Shaping a nanobody to an Hpt domain

How can a binder grip a mostly helical surface where small alanines and a few larger nonpolar side chains lie among acids and arginines? It must cover the nonpolar patches without stranding the neighbouring charges. That is the problem posed by this site on an Hpt domain-containing protein from Burkholderia cenocepacia. All structures and outcomes here are computed, and none is measured.

Target: MHALLEKSLTQSLAGARDAVARNDINALRHELHSLRGAFATIHEHAVADAVGALQALVHEGDMVSFDARLAEVERLAREALRRRATQTPSV

Starting nanobody: QVQLQESGGGLVQAGGSLRLSCAASGSIGSNSPWTWYRQAPGKQREWVATMLRTGRPIYASSVEGRFTLSRDNAKNTVYLQMNSLKPEDTAVYYCNLLNKGRSYWGQGTQVTVSS

Predicted structure:
Amino acid sequence: MHALLEKSLTQSLAGARDAVARNDINALRHELHSLRGAFATIHEHAVADAVGALQALVHEGDMVSFDARLAEVERLAREALRRRATQTPSV
Amino acid sequence: QVQLQESGGGLVQAGGSLRLSCAASGSIGSNSPWTWYRQAPGKQREWVATMLRTGRPIYASSVEGRFTLSRDNAKNTVYLQMNSLKPEDTAVYYCNLLNKGRSYWGQGTQVTVSS
């Protein structure tokens, strides 16, 4: 379960970074939507909200701020998954 | 080259209000995104609110409707008005500014909400 979540996160972030490099905003929106939904599904709403803030930066075309904030959101997301891997699954 | 100073924290009873300030010194770009984070003891840092470049505020679901961002461009300052405070809002609140892609952090201000 948690290894699949970590792999999915890595794939989504790689997809998002690739979309940025190609200037493919539609692909980027798709990746962020999927990522937000994935964290909401596992009840990591603080992380899901942080991804929502990334979506807002994309919507406004602020890609410099997006790049700077993406690394922080990745850190928060990985910390959340590590916490879950060392704990009983949340109810 | 940017320094941030948070202020306005303190002790308040549940249901009360506080206004936090984050003042920037140094050279900043106009309309840089300003963000508030918070961190309770033993917990992961949590995004709270962002003032986007356009001036549009966005909020985490846990604070929407209770917290309000505003800014004073003449003072290079953003404010976080926190109403209907709950014990769950107890944390150190940090201001963050993205200026030309660089991230700057303040030292934090303590907010404690007693039940």

Numbering runs sequentially along each chain, not by an antibody scheme. Replacements are always in the binder. Each variant is built on and compared with the incumbent, the best design so far.

Is the variant with L52V and G101A predicted to be the better binder? No, it is predicted far worse, with no reliable binding pose. The binder's L52, in CDR2, rests on target A56 and E60, while G101 in CDR3 only grazes the target. Valine may be too short to fill leucine's place, though the two replacements cannot be separated.

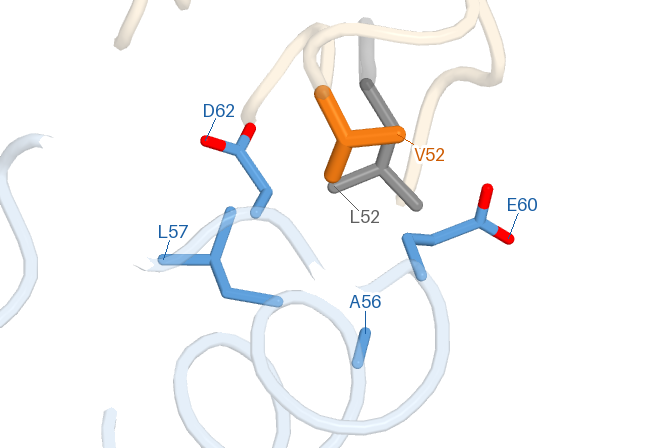
L52V near target A56, L57, E60 and D62, with the old side chain gray, the new one orange and the target's residues blue. The close-ups each come from a single predicted structure, whose polar contacts are dashed; some don't hold up in repeat predictions, and the text doesn't count them.

Does R56K with I58V make a stronger binder, a weaker one, or no change? Much weaker in the prediction, and again the binder cannot be placed with confidence. In CDR2, R56 forms a salt bridge with target E60 and I58 covers target A53. Lysine keeps the charge but loses arginine's broad hydrogen-bonding tip, and valine is one carbon smaller; either could matter.

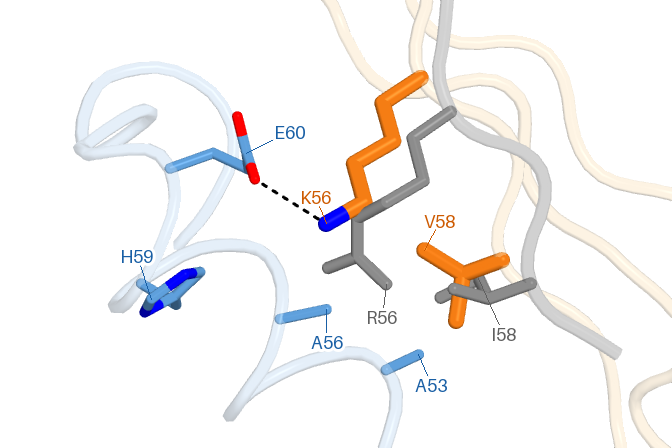
R56K and I58V beside target A53, A56, H59 and E60.

Imagine the incumbent with only N96S and G101T changed. How would its affinity compare? Predicted affinity is far lower, and no convincing pose emerges. The binder's N96, in CDR3, hydrogen-bonds to target R69, which the shorter serine may not reach. Threonine also restricts a loop position where glycine allows flexibility.

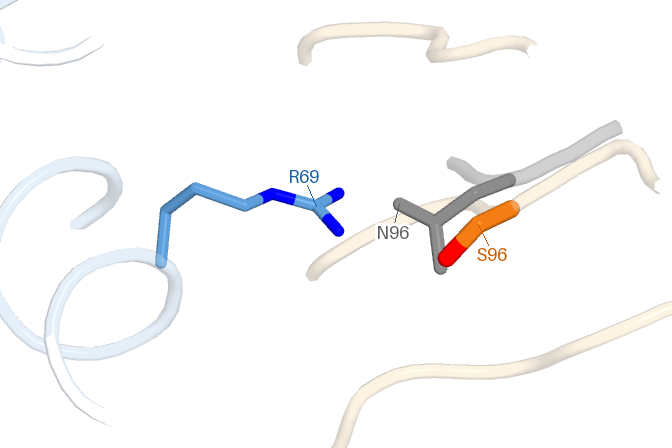
N96S beside target R69.

Is a variant carrying R53T, L98Y and G101Y predicted to bind better? No, predicted worse. In CDR2, T53 gives up arginine's salt bridge and hardly reaches target D62. In CDR3, Y98 meets the same target residues as leucine, S65, A68 and R69, while Y101 finds no lasting contact. The added bulk seems to offer little in return for the lost charge pair.

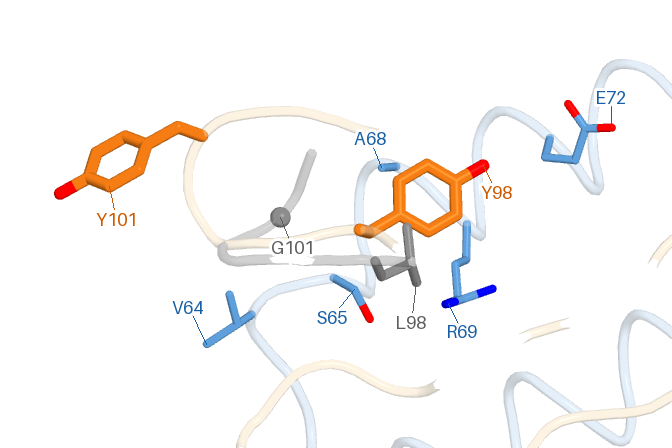
L98Y and G101Y near target V64, S65, A68, R69 and E72.

Where does the combination of T54A, L98V and S103E belong: stronger, weaker or unchanged? Stronger, by prediction, so it becomes the incumbent. In CDR3, S103 has no steady partner, whereas E103 lies against target A68 and forms a salt bridge with target R69. V98 keeps leucine's contacts, and A54 in CDR2 hydrogen-bonds to target E60 through its backbone, although binder R56 loses its bridge to that acid. The new charge pair is a plausible contributor, but it is not tested alone.

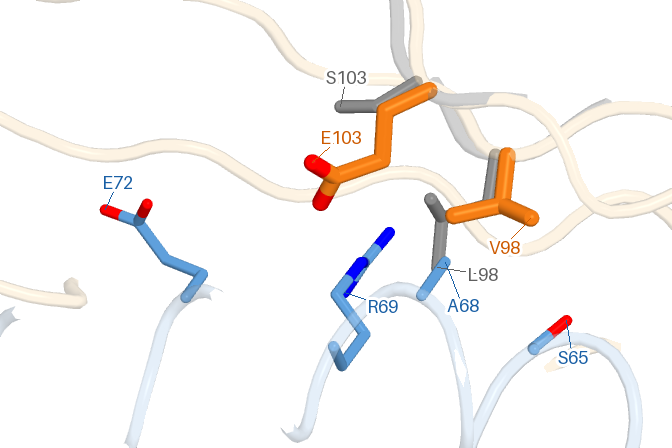
L98V and S103E beside target S65, A68, R69 and E72.

Suppose the new incumbent takes L52V and N96R. What happens to affinity? It is predicted to fall steeply. The pose shifts, and V52 keeps target E60 but loses A56. R96 bridges to target D62 and hydrogen-bonds to the backbone of V64, yet puts a positive charge near target R69, where asparagine makes a hydrogen bond. Repulsion and poorer packing may outweigh the new bonds.

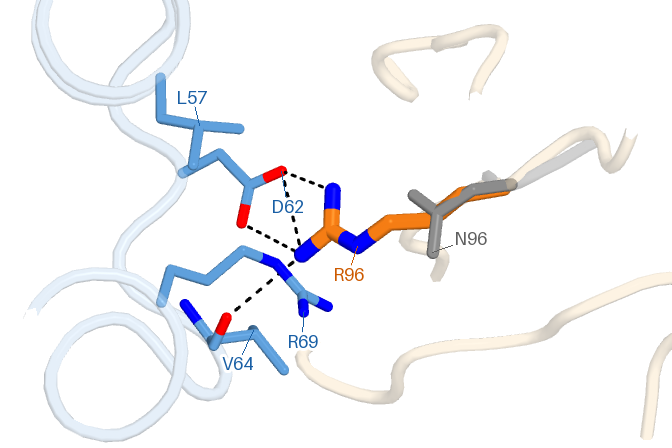
N96R near target L57, D62, V64 and R69, with the old binder laid onto the new pose.

Are N96Q and G101M together predicted to improve binding? No, the prediction is far worse. Q96 still hydrogen-bonds to target R69, and M101 only brushes target V64 and D67. Elsewhere, contacts are traded, with binder I58 replacing L52 against target A56. These modest changes do not clearly explain so large a drop.

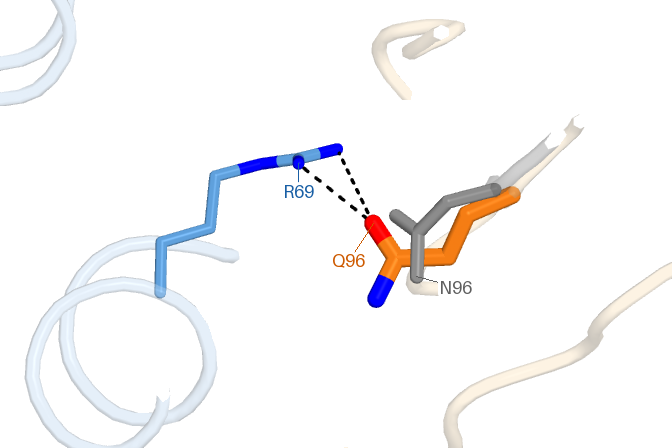
N96Q beside target R69.

Stronger, weaker or unchanged: which describes I58T with K100G? Predicted much weaker, with no dependable pose. The binder's K100, in CDR3, only skims target V64, but I58 sits on target A53. A smaller, polar threonine probably covers that methyl group poorly, though the new glycine could also loosen CDR3.

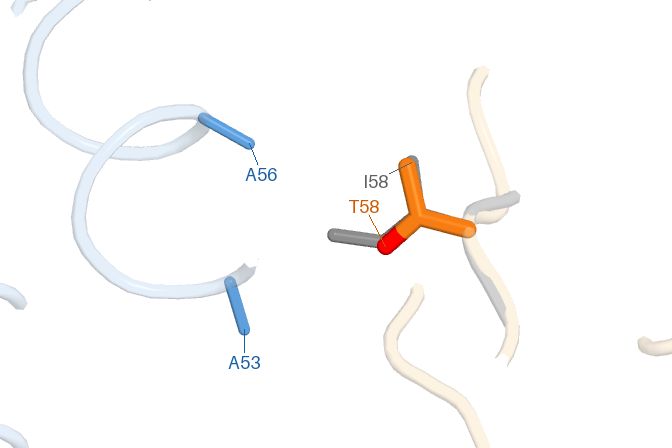
I58T near target A53 and A56, with the variant laid onto the earlier design's pose.

Picture a version differing only by A54S and G101H. How does its affinity compare? Predicted affinity is higher, and both replacements are carried forward. S54 keeps the backbone hydrogen bond to target E60 and adds one through its hydroxyl, a natural partner for a carboxylate. H101 has no steady target contact, while binder Y37 gains a hydrogen bond to target R69. Serine offers the more direct explanation, but histidine may act indirectly.

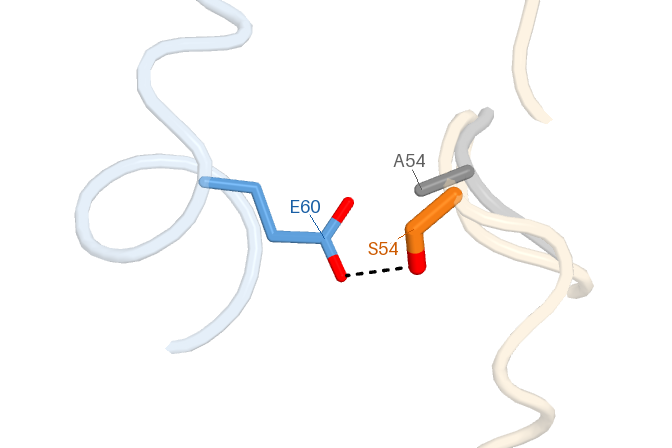
A54S beside target E60.

Is the variant with L52I and S54T predicted to beat this incumbent? No, predicted far worse. I52 touches target E60 but loses A56, as valine does. T54 keeps its side-chain hydrogen bond to target E60 and loses the backbone one. Both new side chains branch close to the backbone, which may suit this part of CDR2 less well.

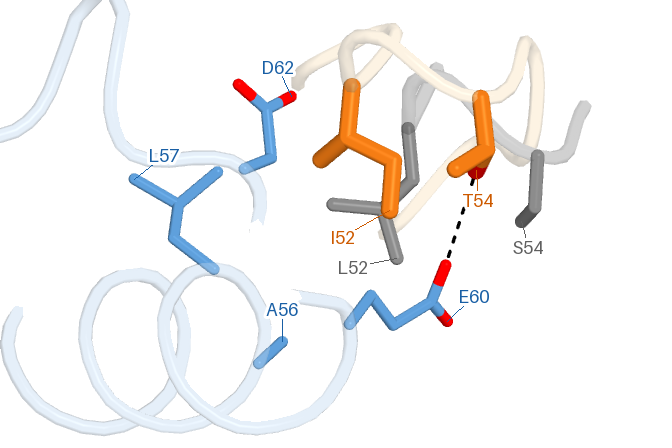
L52I and S54T near target A56, L57, E60 and D62.

Which bin takes G29D with P33R: stronger, weaker or no change? Stronger in the model, making this the incumbent. Both lie in CDR1, where position 29 has no steady contact before or after. P33 simply rests on target D62, whereas R33 forms a salt bridge with it, lies against target L57 and hydrogen-bonds to the backbone of target V64. Arginine's long stem and charged tip appear to suit this mixed patch, although its effect is not isolated.

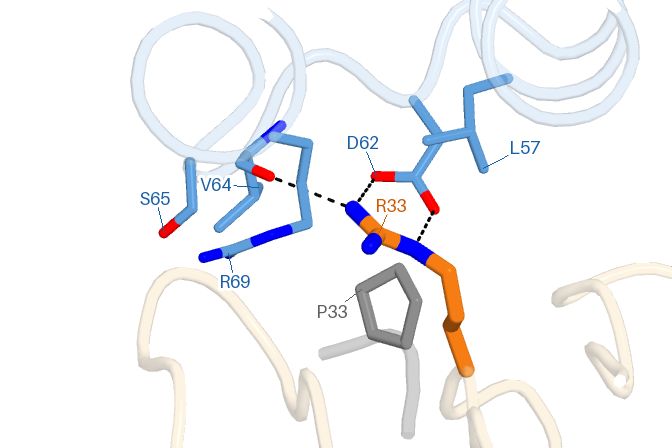
P33R among target L57, D62, V64, S65 and R69.

If R33Y and E103N are introduced, how does affinity respond? It is predicted to be far lower. Y33 spreads over target L57, D62, V64 and S65 and hydrogen-bonds to D62, but cannot form a salt bridge. N103 merely grazes target A68, giving up glutamate's bonds to target S65 and R69. Broader packing apparently does not replace the charge pairs.

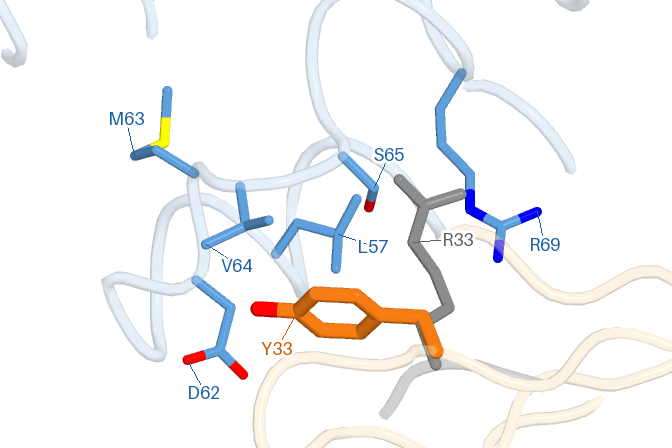
R33Y near target L57, D62, V64 and R69, with the old binder laid onto the new pose.

Does R53Y with R102N give a better predicted binder? No, a worse one. Y53 lies against target E60 and D62 and hydrogen-bonds to the backbone of E60, but arginine's salt bridge to D62 is gone. In CDR3, N102 loses only a faint touch on target V64. Both remove positive charge near an acidic patch, with position 53 the likelier cause.

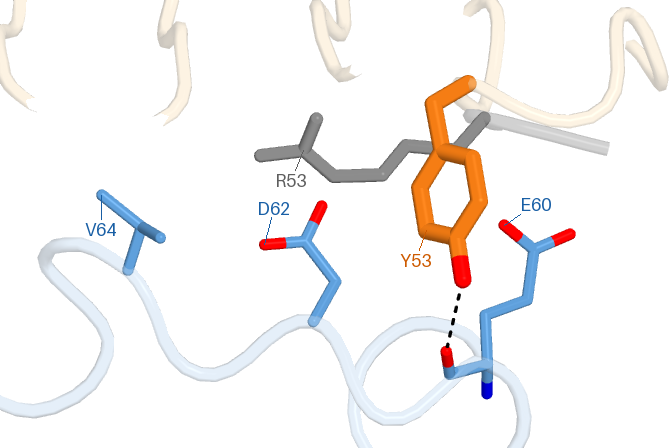
R53Y beside target E60, D62 and V64.

Should R33K with L52M be sorted as stronger, weaker or unchanged? Much weaker, as modelled. K33 keeps the bridge to target D62 and the contact with L57, but loses the hydrogen bond to the backbone of target V64. M52 retains target A56 and E60 and also reaches L57. The missing bond or methionine's flexibility may matter, but the contacts hardly account for the size of the loss.

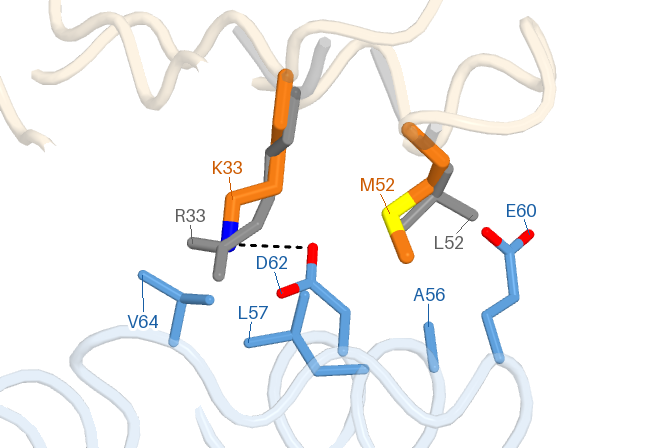
R33K and L52M near target A56, L57, E60, D62 and V64.

Imagine changing only V98M and K100I. Where does affinity land? Far below the incumbent's, according to the prediction. M98 keeps valine's contact with target V64 and adds S65, while I100, like lysine, only skims V64. Binder R53 loses its backbone hydrogen bond to target E60, but the contacts leave this result largely unexplained.

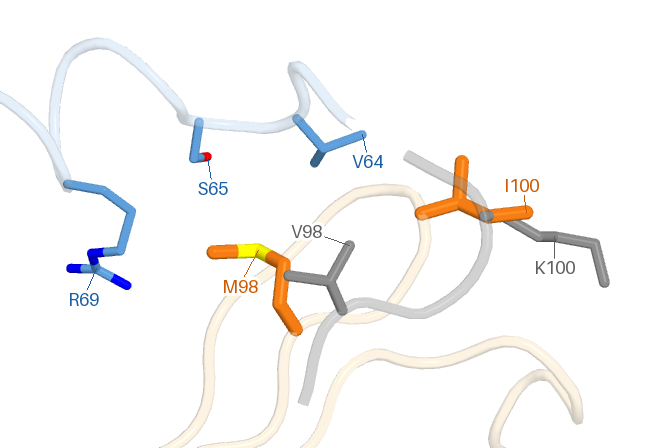
V98M and K100I near target V64, S65 and R69.

Is the variant with R33Y, I58V and H101L predicted to bind better? No, far worse, and it has no trustworthy pose. It removes the charge that pairs with target D62, shortens the side chain covering target A53 and alters a position that just brushes target V64. The first two are likelier causes, each having appeared in another poor variant.

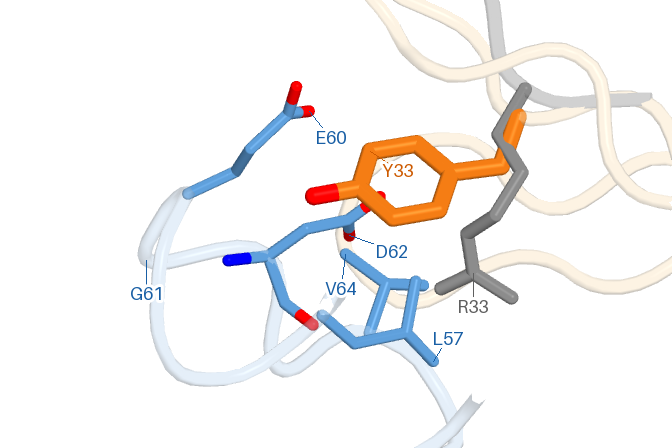
R33Y near target L57, E60, D62 and V64, with the variant laid onto the earlier design's pose.

Is R53E with I58F stronger, weaker or about the same? Predicted much weaker, with no settled placement on the target. E53 puts a negative charge where arginine engages target E60 and D62, so repulsion is likely. Phenylalanine may also be too bulky for isoleucine's place against target A53.

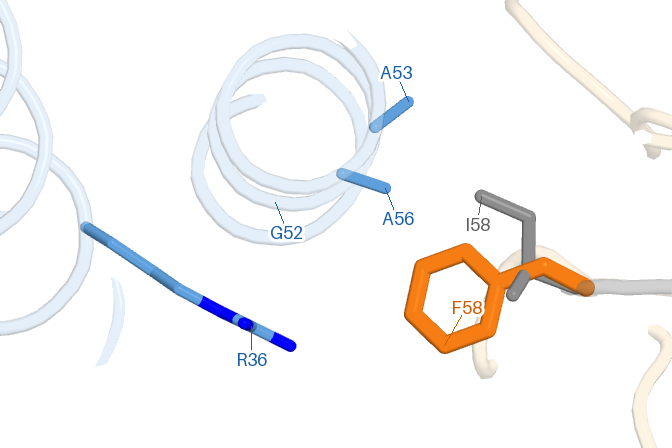
I58F near target R36, G52, A53 and A56, with the variant laid onto the earlier design's pose.

Suppose R33Y, N96G and E103K arrive together. How does affinity compare? It is predicted far lower, and the pose is again unresolved. Tyrosine cannot keep the salt bridge to target D62, and K103 would likely repel target R69, glutamate's partner. The incumbent's N96 only grazes that arginine, so glycine may matter more for loop shape.

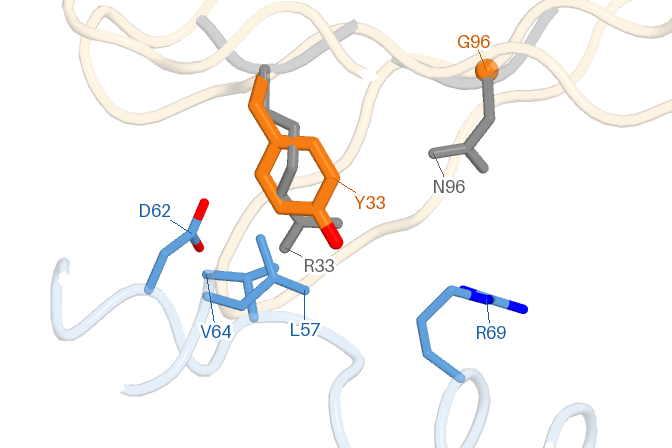
R33Y and N96G near target L57, D62, V64 and R69, with the variant laid onto the earlier design's pose.

Are R53Q and S54E predicted to make a better binder? No, a far worse one. Q53 rests on target E60 but loses D62. E54 gives up serine's hydrogen bond to target E60 and finds no steady partner, perhaps because the two acids repel. Binder I58 also leaves target A53.

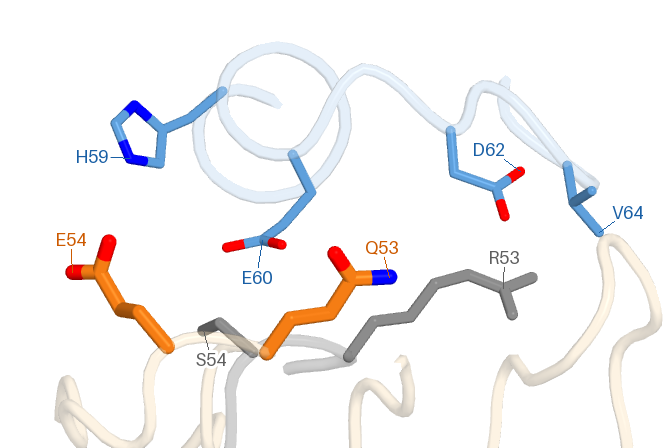
R53Q and S54E near target H59, E60, D62 and V64.

The best design overall is the incumbent reached with G29D and P33R, which also carries T54S, L98V, G101H and S103E relative to the start. It is predicted to bind far better than the starting nanobody, with a confidently modelled interface.

Final nanobody: QVQLQESGGGLVQAGGSLRLSCAASGSIDSNSRWTWYRQAPGKQREWVATMLRSGRPIYASSVEGRFTLSRDNAKNTVYLQMNSLKPEDTAVYYCNLVNKHREYWGQGTQVTVSS

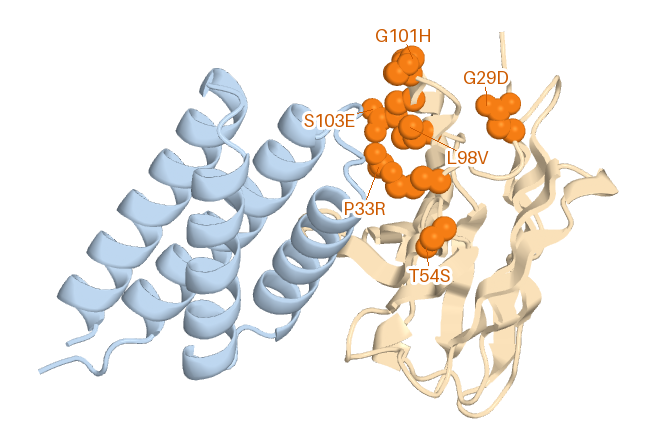
The whole final complex, with the target pale blue, the binder pale orange and side chains that differ from the start shown as orange spheres.

What does this target want? The predictions favor matched charges beside closely fitted nonpolar side chains, though every replacement is judged in combination. On the binder, that means arginines at 33 and 53 for target D62, a small serine at 54 for target E60, and glutamate at 103 for target S65 and R69. Leucine at 52 covers target A56, isoleucine at 58 covers target A53, and a compact valine at 98 meets target V64. The unaltered framework also contributes: W47 lies on target D49 and A53, S61 hydrogen-bonds to D49, and R45 pairs with target E72.

The predictions argue against acids facing target E60 and D62, added positive charge near target R69, and trading salt bridges for aromatic bulk. They also favor keeping binder L52, I58 and N96, since every variant that replaces one of them, however conservatively, is predicted to bind far worse.